Biochemist: The target is riboflavin biosynthesis protein RibD C-domain-containing protein, from Streptococcus, and the binder is a 66-residue minibinder.
Target sequence: MQSRKLIAYLGLSLDGYIATLDERVDWLEAVEGEGDNGYGDFYAGIDTVLMGRKTYDWINQQMAYYPYPDKTNYVFTKNPLETPYATVITENPEDFVRRLKAQSGGDIWLCGGGCLVSSLLNSGLVDRLHLTFAPIILGKGISLYQNIRKEQTLELLDSRRHGQFVELIYQVNNEENNDISRKNQ
Starting binder sequence: MSKFEEFVYEKYSELLAEYVKKIAKEKGLSEEEQEELFEKEFKRNYRPYKQLVLSGGAFASASDDN

Backbone model:
């Protein structure tokens, strides 16, 4: 059964951090890329963006306009939020994402943050990792992987060079999809 | 300008133009006022947009547990 893919698409330091401890990403700006580093093709293939509250707040604080107006947008938060840009989801993200992935449509961009990404990895719901590695060792920072409860194997689907960046595209092997596929045979 | 920066510049300009058109409709801005708004917001917001393209938006995450 083919379903929508939940894709974590993001940039990383070589040593696996998504940001400095004070949540800066300026270290990505010094790196020479190529074209759009694949962003346009990725963005064209998704119809839905999922983000946590803190990611939403950063966008709203930094920019006068919302950057994803042509997509369906969801923000996960337990706290009050009024926004014209997204539907606010207060329920458990796992439950919502299971229902969302059961619908037909394009792929779903799991924009972040790392807590949300890691939670959904633990639930077996993330299908792909599109990781663009910058040639920088930060030494410390905010890790993409937080509280991962068990080893998760990956299958390399593609690798691409973008100037000084390397993009790795992995499929995440998960037991839930395997169980569904086996039962449907 | 690198091809990366050229792309980001173009995409950001498109998004900003849509925002300016919306505000102009809501507030009745003249063409000159629209140009002034565009230039002001471009200077302010281009770098955050570039950061979003490079990072994917994940970076603000350590306490974002919902």
What kind of evidence do we have here?

Structural biologist: Only computation. The structures and the verdicts on binding are all predictions, and no experiment stands behind them.

Biochemist: Then trial 1 is p.Ala58Arg. Ala58 is in the binder's C-terminal loop, against the target's Leu10 and Ile18, and its backbone hydrogen-bonds with the backbone of the target's Cys111. In which direction does the mutation push binding?

Structural biologist: Downward, by prediction, so the starting design remains the running best. The model finds no pose for Arg58 that can be trusted, so there are no new contacts to read. A likely reason is that a long, charged side chain suits this spot beside Leu10 and Ile18 poorly, where a small apolar one fitted.

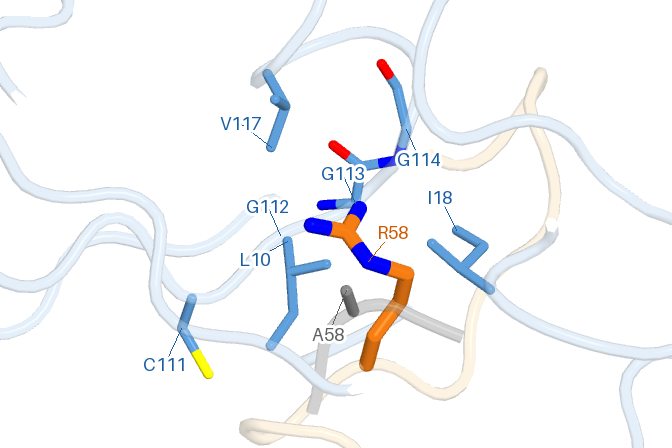
Close-up of p.Ala58Arg, with the old side chain in gray, the new one in orange and target residues including Leu10, Ile18 and Cys111 in blue. Each close-up shows one of several predicted models, with close polar atoms joined by dashes; the description keeps to bonds found in a majority of the models.

Biochemist: Trial 2 is p.Asp64Asn, near the end of the same loop. Asp64 rests on the target's Lys54. Is the variant a weaker or stronger partner for the target?

Structural biologist: Apparently neither; the predicted binding is about the same, and the running best stays. Asn64 only grazes the target's Cys115. Nearby, though, the binder's Ser63 now rests on Lys54, the backbone of Ala62 hydrogen-bonds to Glu23, and the backbone of Ala58 pairs with that of Gly114. Those gains may make up for losing a negative charge beside a lysine.

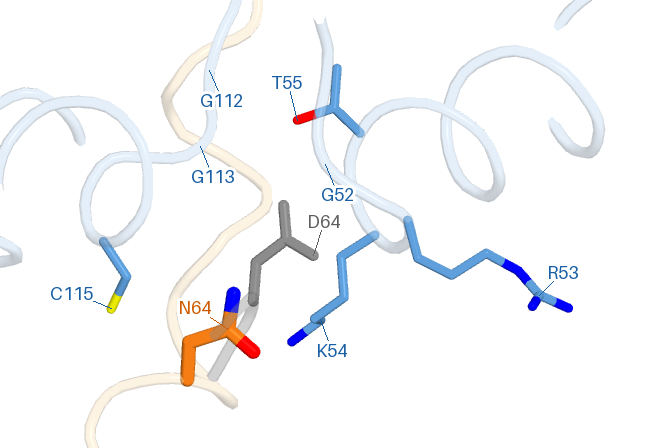
Close-up of p.Asp64Asn, with the target's Lys54, Thr55 and Cys115 among the residues drawn.

Biochemist: Trial 3 is p.Tyr19Trp. Tyr19 is on the binder's first helix and lies against the target's Tyr65. Assume the mutation were introduced. Is binding to the target predicted to drop?

Structural biologist: No, it's predicted to stay level, and the running best doesn't change. Trp19 lies against Tyr65 just as Tyr19 did. One aromatic ring probably does the job of another here.

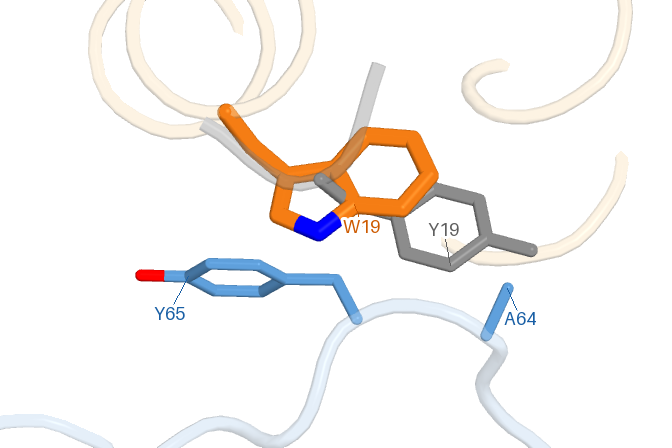
Close-up of p.Tyr19Trp, with the target's Ala64 and Tyr65.

Biochemist: Trial 4 is p.Arg47Gln, on the binder's second helix. Arg47 forms a salt bridge with the target's Glu29. Which way does this one move binding?

Structural biologist: Downward, the model suggests, so the mutation is dropped. The position of Gln47 isn't predicted with any confidence. Glutamine is polar but uncharged, so it can't form the salt bridge with Glu29, and that loss is the likeliest cause.

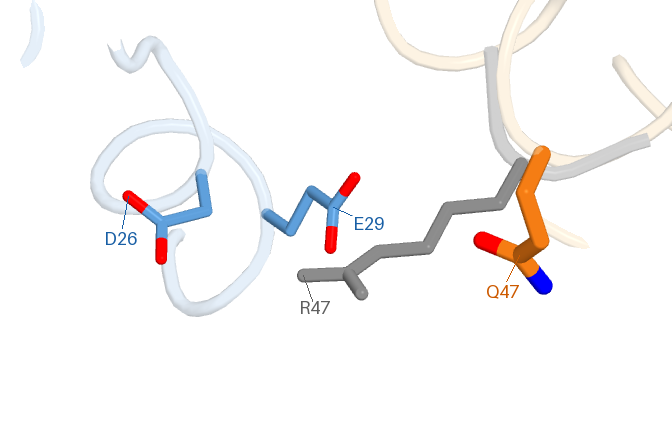
Close-up of p.Arg47Gln, with the target's Asp26 and Glu29.

Biochemist: Trial 5 is p.Asn45Ser, also on the second helix. Asn45 touches the target's Met63, and its side chain hydrogen-bonds to the backbone of Ala64. Does that make a weaker or a stronger partner?

Structural biologist: Stronger, it appears from the prediction, and p.Asn45Ser is carried forward in the new running best. Ser45 keeps Met63 but gives up the hydrogen bond to Ala64. Meanwhile the side chain of the binder's Arg44 gains hydrogen bonds to the backbone of Gln61 and Gln62, and also lies on Met63. Perhaps the smaller serine leaves Arg44 more room.

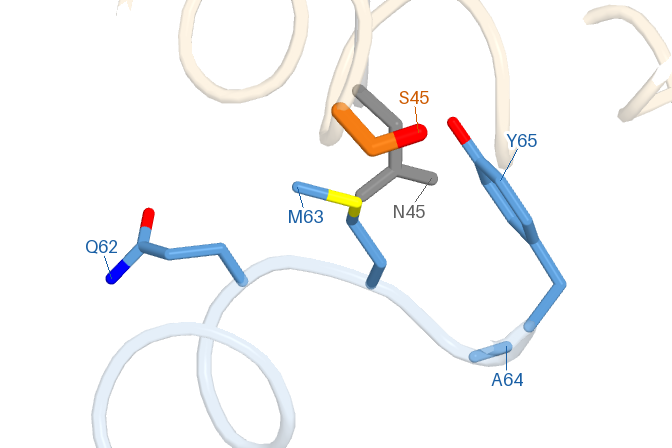
Close-up of p.Asn45Ser, with the target's Gln62, Met63, Ala64 and Tyr65.

Biochemist: Trial 6 is p.Ser55Val, at the end of the second helix. Ser55 pairs with the target's Gly11, backbone to backbone. With valine there, is binding predicted to drop?

Structural biologist: Yes, it's predicted to drop, and serine stays. That isn't obvious from the contacts: Val55 keeps the backbone bond to Gly11 and adds apolar contact with Val25 and Leu28. Elsewhere, Ser45 even gains a hydrogen bond to the backbone of Gln62. The contacts don't explain this result.

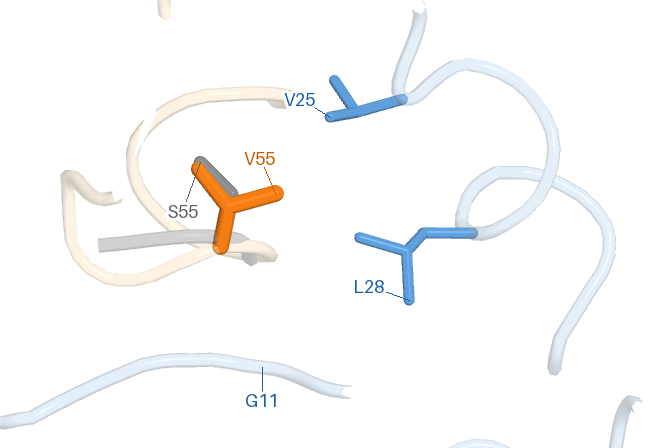
Close-up of p.Ser55Val, with the target's Gly11, Val25 and Leu28.

Biochemist: Trial 7 is p.Leu52Phe, in the middle of the second helix's contact face. Leu52 sits among the target's Trp58, Ile59, Met63 and Pro67. In which direction does phenylalanine push binding?

Structural biologist: Nowhere; the prediction stays put, and so does the running best. Phe52 keeps Trp58, Met63 and Pro67, and swaps Ile59 for Tyr68. Arg44 and Ser45 both lose their contact with Met63, while Ser2 and the backbone of Phe4 gain hydrogen bonds to Glu32. Either apolar side chain seems to suit this greasy patch.

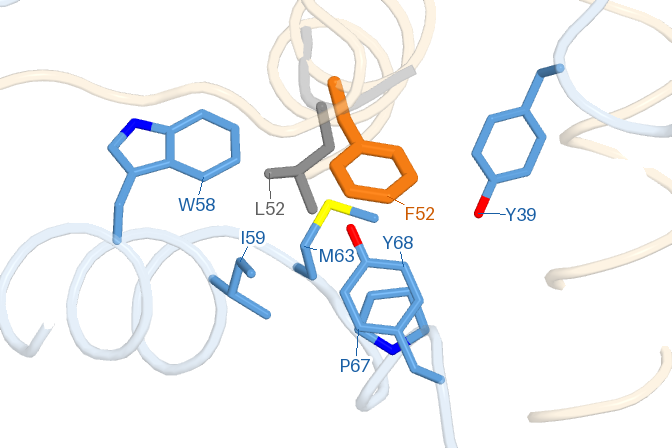
Close-up of p.Leu52Phe, with the target's Trp58, Ile59, Met63, Pro67 and Tyr68 among the residues drawn.

Biochemist: Trial 8 is p.Pro48Leu, on the second helix. Pro48 lies against the target's Trp58 and Gln62. Weaker or stronger?

Structural biologist: Weaker, according to the model, so proline stays. Leu48 touches the same two residues, so the difference isn't at the position itself. Arg44, however, loses its hydrogen bond to the backbone of Gln61 and its contact with Met63, which may account for some of the drop.

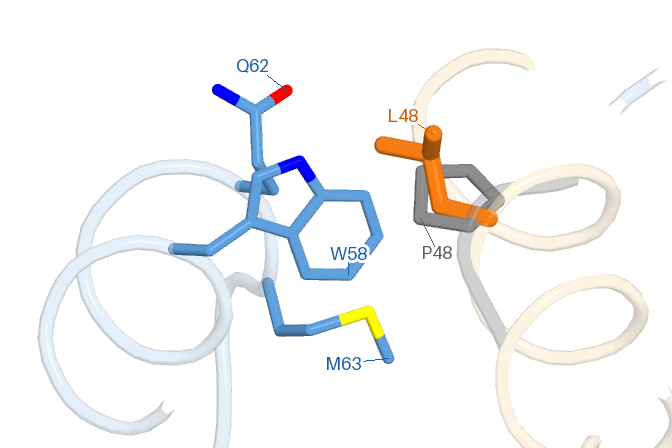
Close-up of p.Pro48Leu, with the target's Trp58, Gln62 and Met63.

Biochemist: Trial 9 returns to the loop with p.Asp64Glu. In the running best, Asp64 lightly touches the target's Gly52, Arg53, Lys54 and Cys115. Would this mutation be expected to lower binding?

Structural biologist: No, the prediction is level, and the running best is kept. Glu64 retains the negative charge but meets only Cys115, and lightly. Ser61 loses its contact with Lys54, while Glu41 gains one with Ala64. With asparagine also neutral here, this position seems to carry little of the binding.

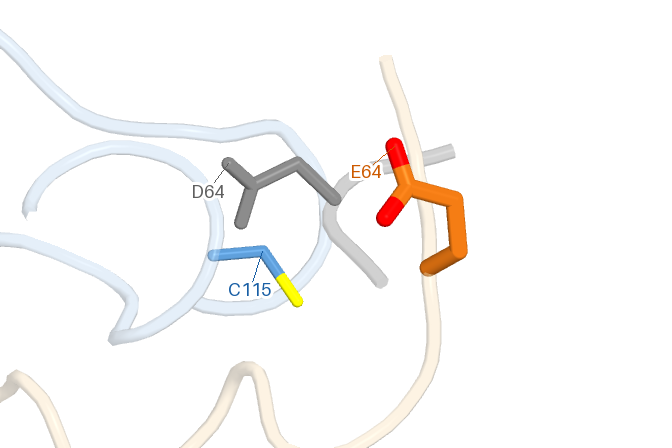
Close-up of p.Asp64Glu, with the old binder laid onto the new pose and the target's Cys115 drawn.

Biochemist: Trial 10 is p.Val53Ile, on the second helix, where Val53 rests on the target's Tyr39. Which way does binding go?

Structural biologist: Neither way, as far as the prediction shows, and the running best holds. Ile53 rests on Tyr39 too. In the loop, Ala60 loses Thr55 and Ser61 loses Lys54, while Glu41 picks up Ala64. Valine and isoleucine are both apolar and close in size, so a small effect is reasonable.

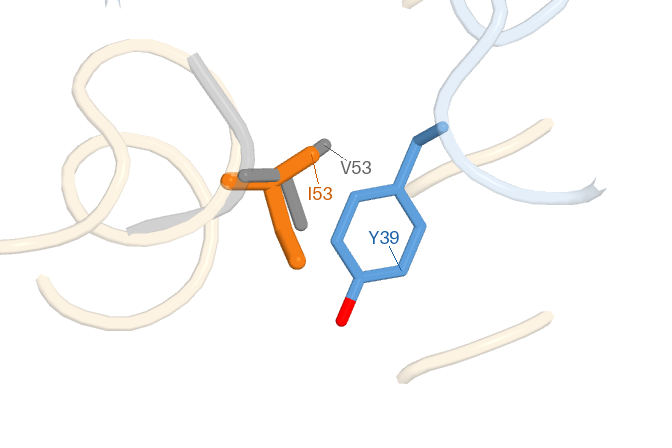
Close-up of p.Val53Ile, with the target's Tyr39.

Biochemist: Trial 11 is p.Gly56Tyr, where the second helix gives way to the loop. Gly56 comes close to the target's Tyr9, Leu10, Trp109 and Cys111, with only slight contact. Is the tyrosine variant a weaker or stronger partner?

Structural biologist: Weaker, by prediction, and glycine stays. No reliable placement emerges for Tyr56. Glycine has no side chain, so a large ring is probably too much for a spot this close to the target.

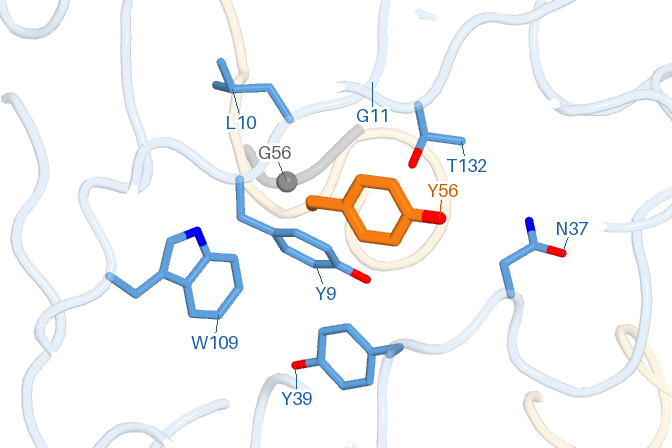
Close-up of p.Gly56Tyr, with the target's Tyr9, Leu10 and Trp109 among the residues drawn.

Biochemist: Trial 12 is p.Ser2Asp, at the binder's N-terminal end. Ser2 just reaches the target's Glu32. Suppose aspartate replaces it: is a drop predicted?

Structural biologist: No, binding is predicted to stay level, with the running best unchanged. Asp2 makes only slight contact with Val31, Glu32 and Gly33. A negative charge near Glu32 offers no clear attraction. Farther away, Glu41 gains a hydrogen bond to the backbone of Ala64, while Ala60 and Ser61 lose their contacts with Thr55 and Lys54.

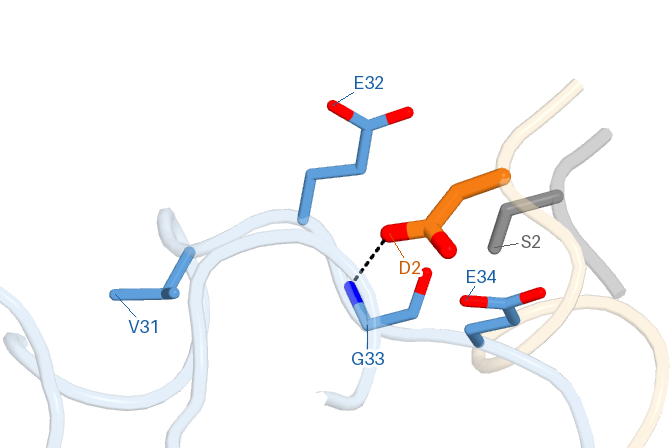
Close-up of p.Ser2Asp, with the target's Val31, Glu32, Gly33 and Glu34.

Biochemist: Trial 13 is p.Tyr49Phe, on the second helix. Tyr49 lies on the target's Pro67. In which direction does losing the hydroxyl push binding?

Structural biologist: Upward, the model predicts, and p.Tyr49Phe joins p.Asn45Ser in the new running best. Phe49 touches Met63 and Tyr65 as well as Pro67. The binder's Leu15 also reaches Pro67, and Glu41 meets Ala64, although Leu52 loses Met63. A ring without a polar group probably suits these largely apolar surroundings better.

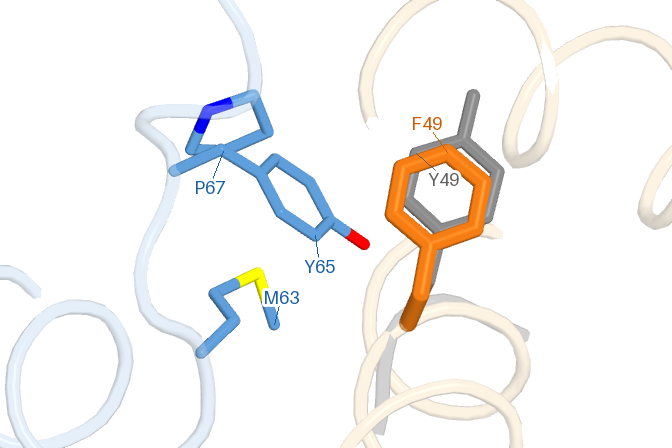
Close-up of p.Tyr49Phe, with the target's Met63, Tyr65 and Pro67.

Biochemist: Trial 14 is p.Ser63Ala, in the loop. Ser63 has slight contact with the target's Lys54 and Cys115. Does alanine make the binder weaker or stronger?

Structural biologist: Apparently neither, so the prediction gives no reason to change the running best. Ala63 still brushes Cys115 but no longer Lys54. Since the serine made so little contact, removing its hydroxyl probably costs little.

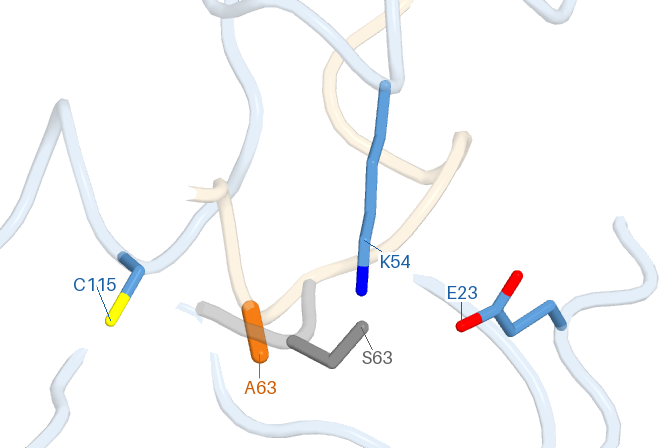
Close-up of p.Ser63Ala, with the target's Glu23, Lys54 and Cys115.

Biochemist: Trial 15 is p.Lys11Arg, on the first helix, where Lys11 has a light touch on the target's Tyr43. Is binding predicted to fall with arginine?

Structural biologist: No, it's predicted to hold level, and the running best stands. Arg11 does gain a hydrogen bond to Tyr43, but the binder's Asp65 loses one to Thr77. The two changes may offset each other, and the positive charge is the same either way.

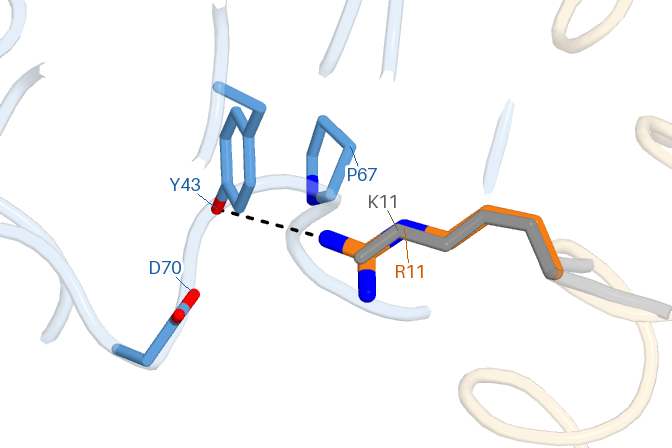
Close-up of p.Lys11Arg, with the target's Tyr43, Pro67 and Asp70.

Biochemist: Trial 16 is p.Tyr12Ala, also on the first helix. Tyr12 lies against the target's Tyr65. Which way does this mutation shift binding?

Structural biologist: Upward, by prediction, and p.Tyr12Ala is carried forward with the other two. Ala12 hardly meets Tyr65, but other binder residues do: Leu16 now lies against it, and Ser45 both touches it and hydrogen-bonds to it. The smaller side chain may let those neighbors come closer.

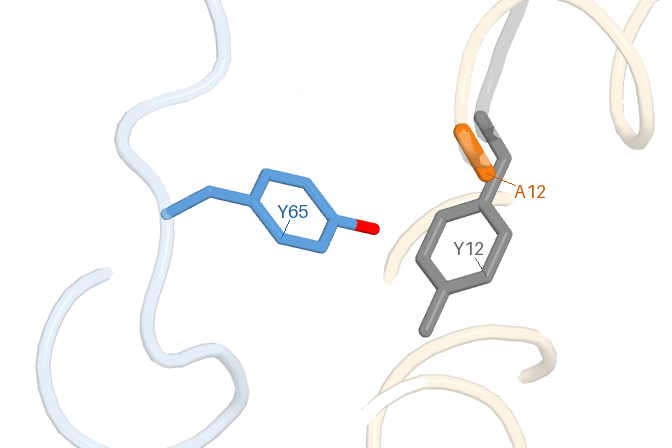
Close-up of p.Tyr12Ala, with the target's Tyr65.

Biochemist: Trial 17 is p.Leu54Phe, on the second helix. Leu54 sits against the target's Leu28, Glu29 and Phe165. Is the variant a weaker or stronger partner?

Structural biologist: Weaker, the prediction says, and leucine stays. Phe54 touches the same three residues. Around it, Ala60 gains Trp58, Ser61 gains Lys54 and Ala62 gains Ile142, while Ala58 loses Leu10. The larger ring may fit less well, but the contacts alone don't settle it.

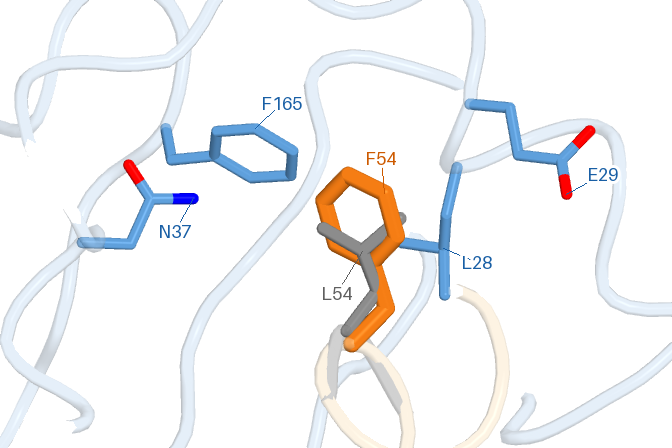
Close-up of p.Leu54Phe, with the target's Leu28, Glu29, Asn37 and Phe165.

Biochemist: Which design is the overall best, then?

Structural biologist: The one from trial 16, which combines p.Asn45Ser, p.Tyr49Phe and p.Tyr12Ala. It is predicted to bind far better than the starting design, and its interface is modelled with confidence.
Final binder sequence: MSKFEEFVYEKASELLAEYVKKIAKEKGLSEEEQEELFEKEFKRSYRPFKQLVLSGGAFASASDDN

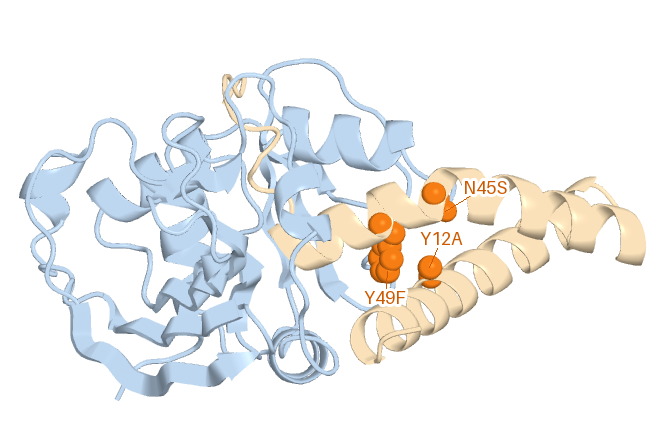
The whole final complex, with the target in pale blue, the binder in pale orange and the side chains that differ from the start as orange spheres.

Biochemist: So what does this target want from a binder?

Structural biologist: The predictions favor a second helix that meets the target with a mostly apolar face and one well-placed positive charge. Arg47 should stay, since it pairs with the target's Glu29 and uncharged glutamine does worse. Position 49 favors phenylalanine over tyrosine, beside Met63 and Pro67. Position 52 accepts leucine or phenylalanine, and position 53 valine or isoleucine. Position 54 favors leucine over phenylalanine, and position 48 proline over leucine.

Biochemist: And around Tyr65?

Structural biologist: There the predictions favor small side chains at two positions, serine at 45 and alanine at 12, with Leu16 and Ser45 making the contact. Position 19 takes either tyrosine or tryptophan.

Biochemist: What should be avoided?

Structural biologist: Bulk where the second helix runs into the loop. Tyrosine at 56 and arginine at 58 are both predicted to hurt, so glycine and alanine are the safer choices. Serine is favored over valine at 55, for reasons the contacts don't show. The mutations tried at 2, 11, 63 and 64 make little predicted difference, so effort is better spent elsewhere. Phe4, Phe7, Gln51 and Phe59 also touch the target in the final model, but no trial changes them, so how much each matters remains open.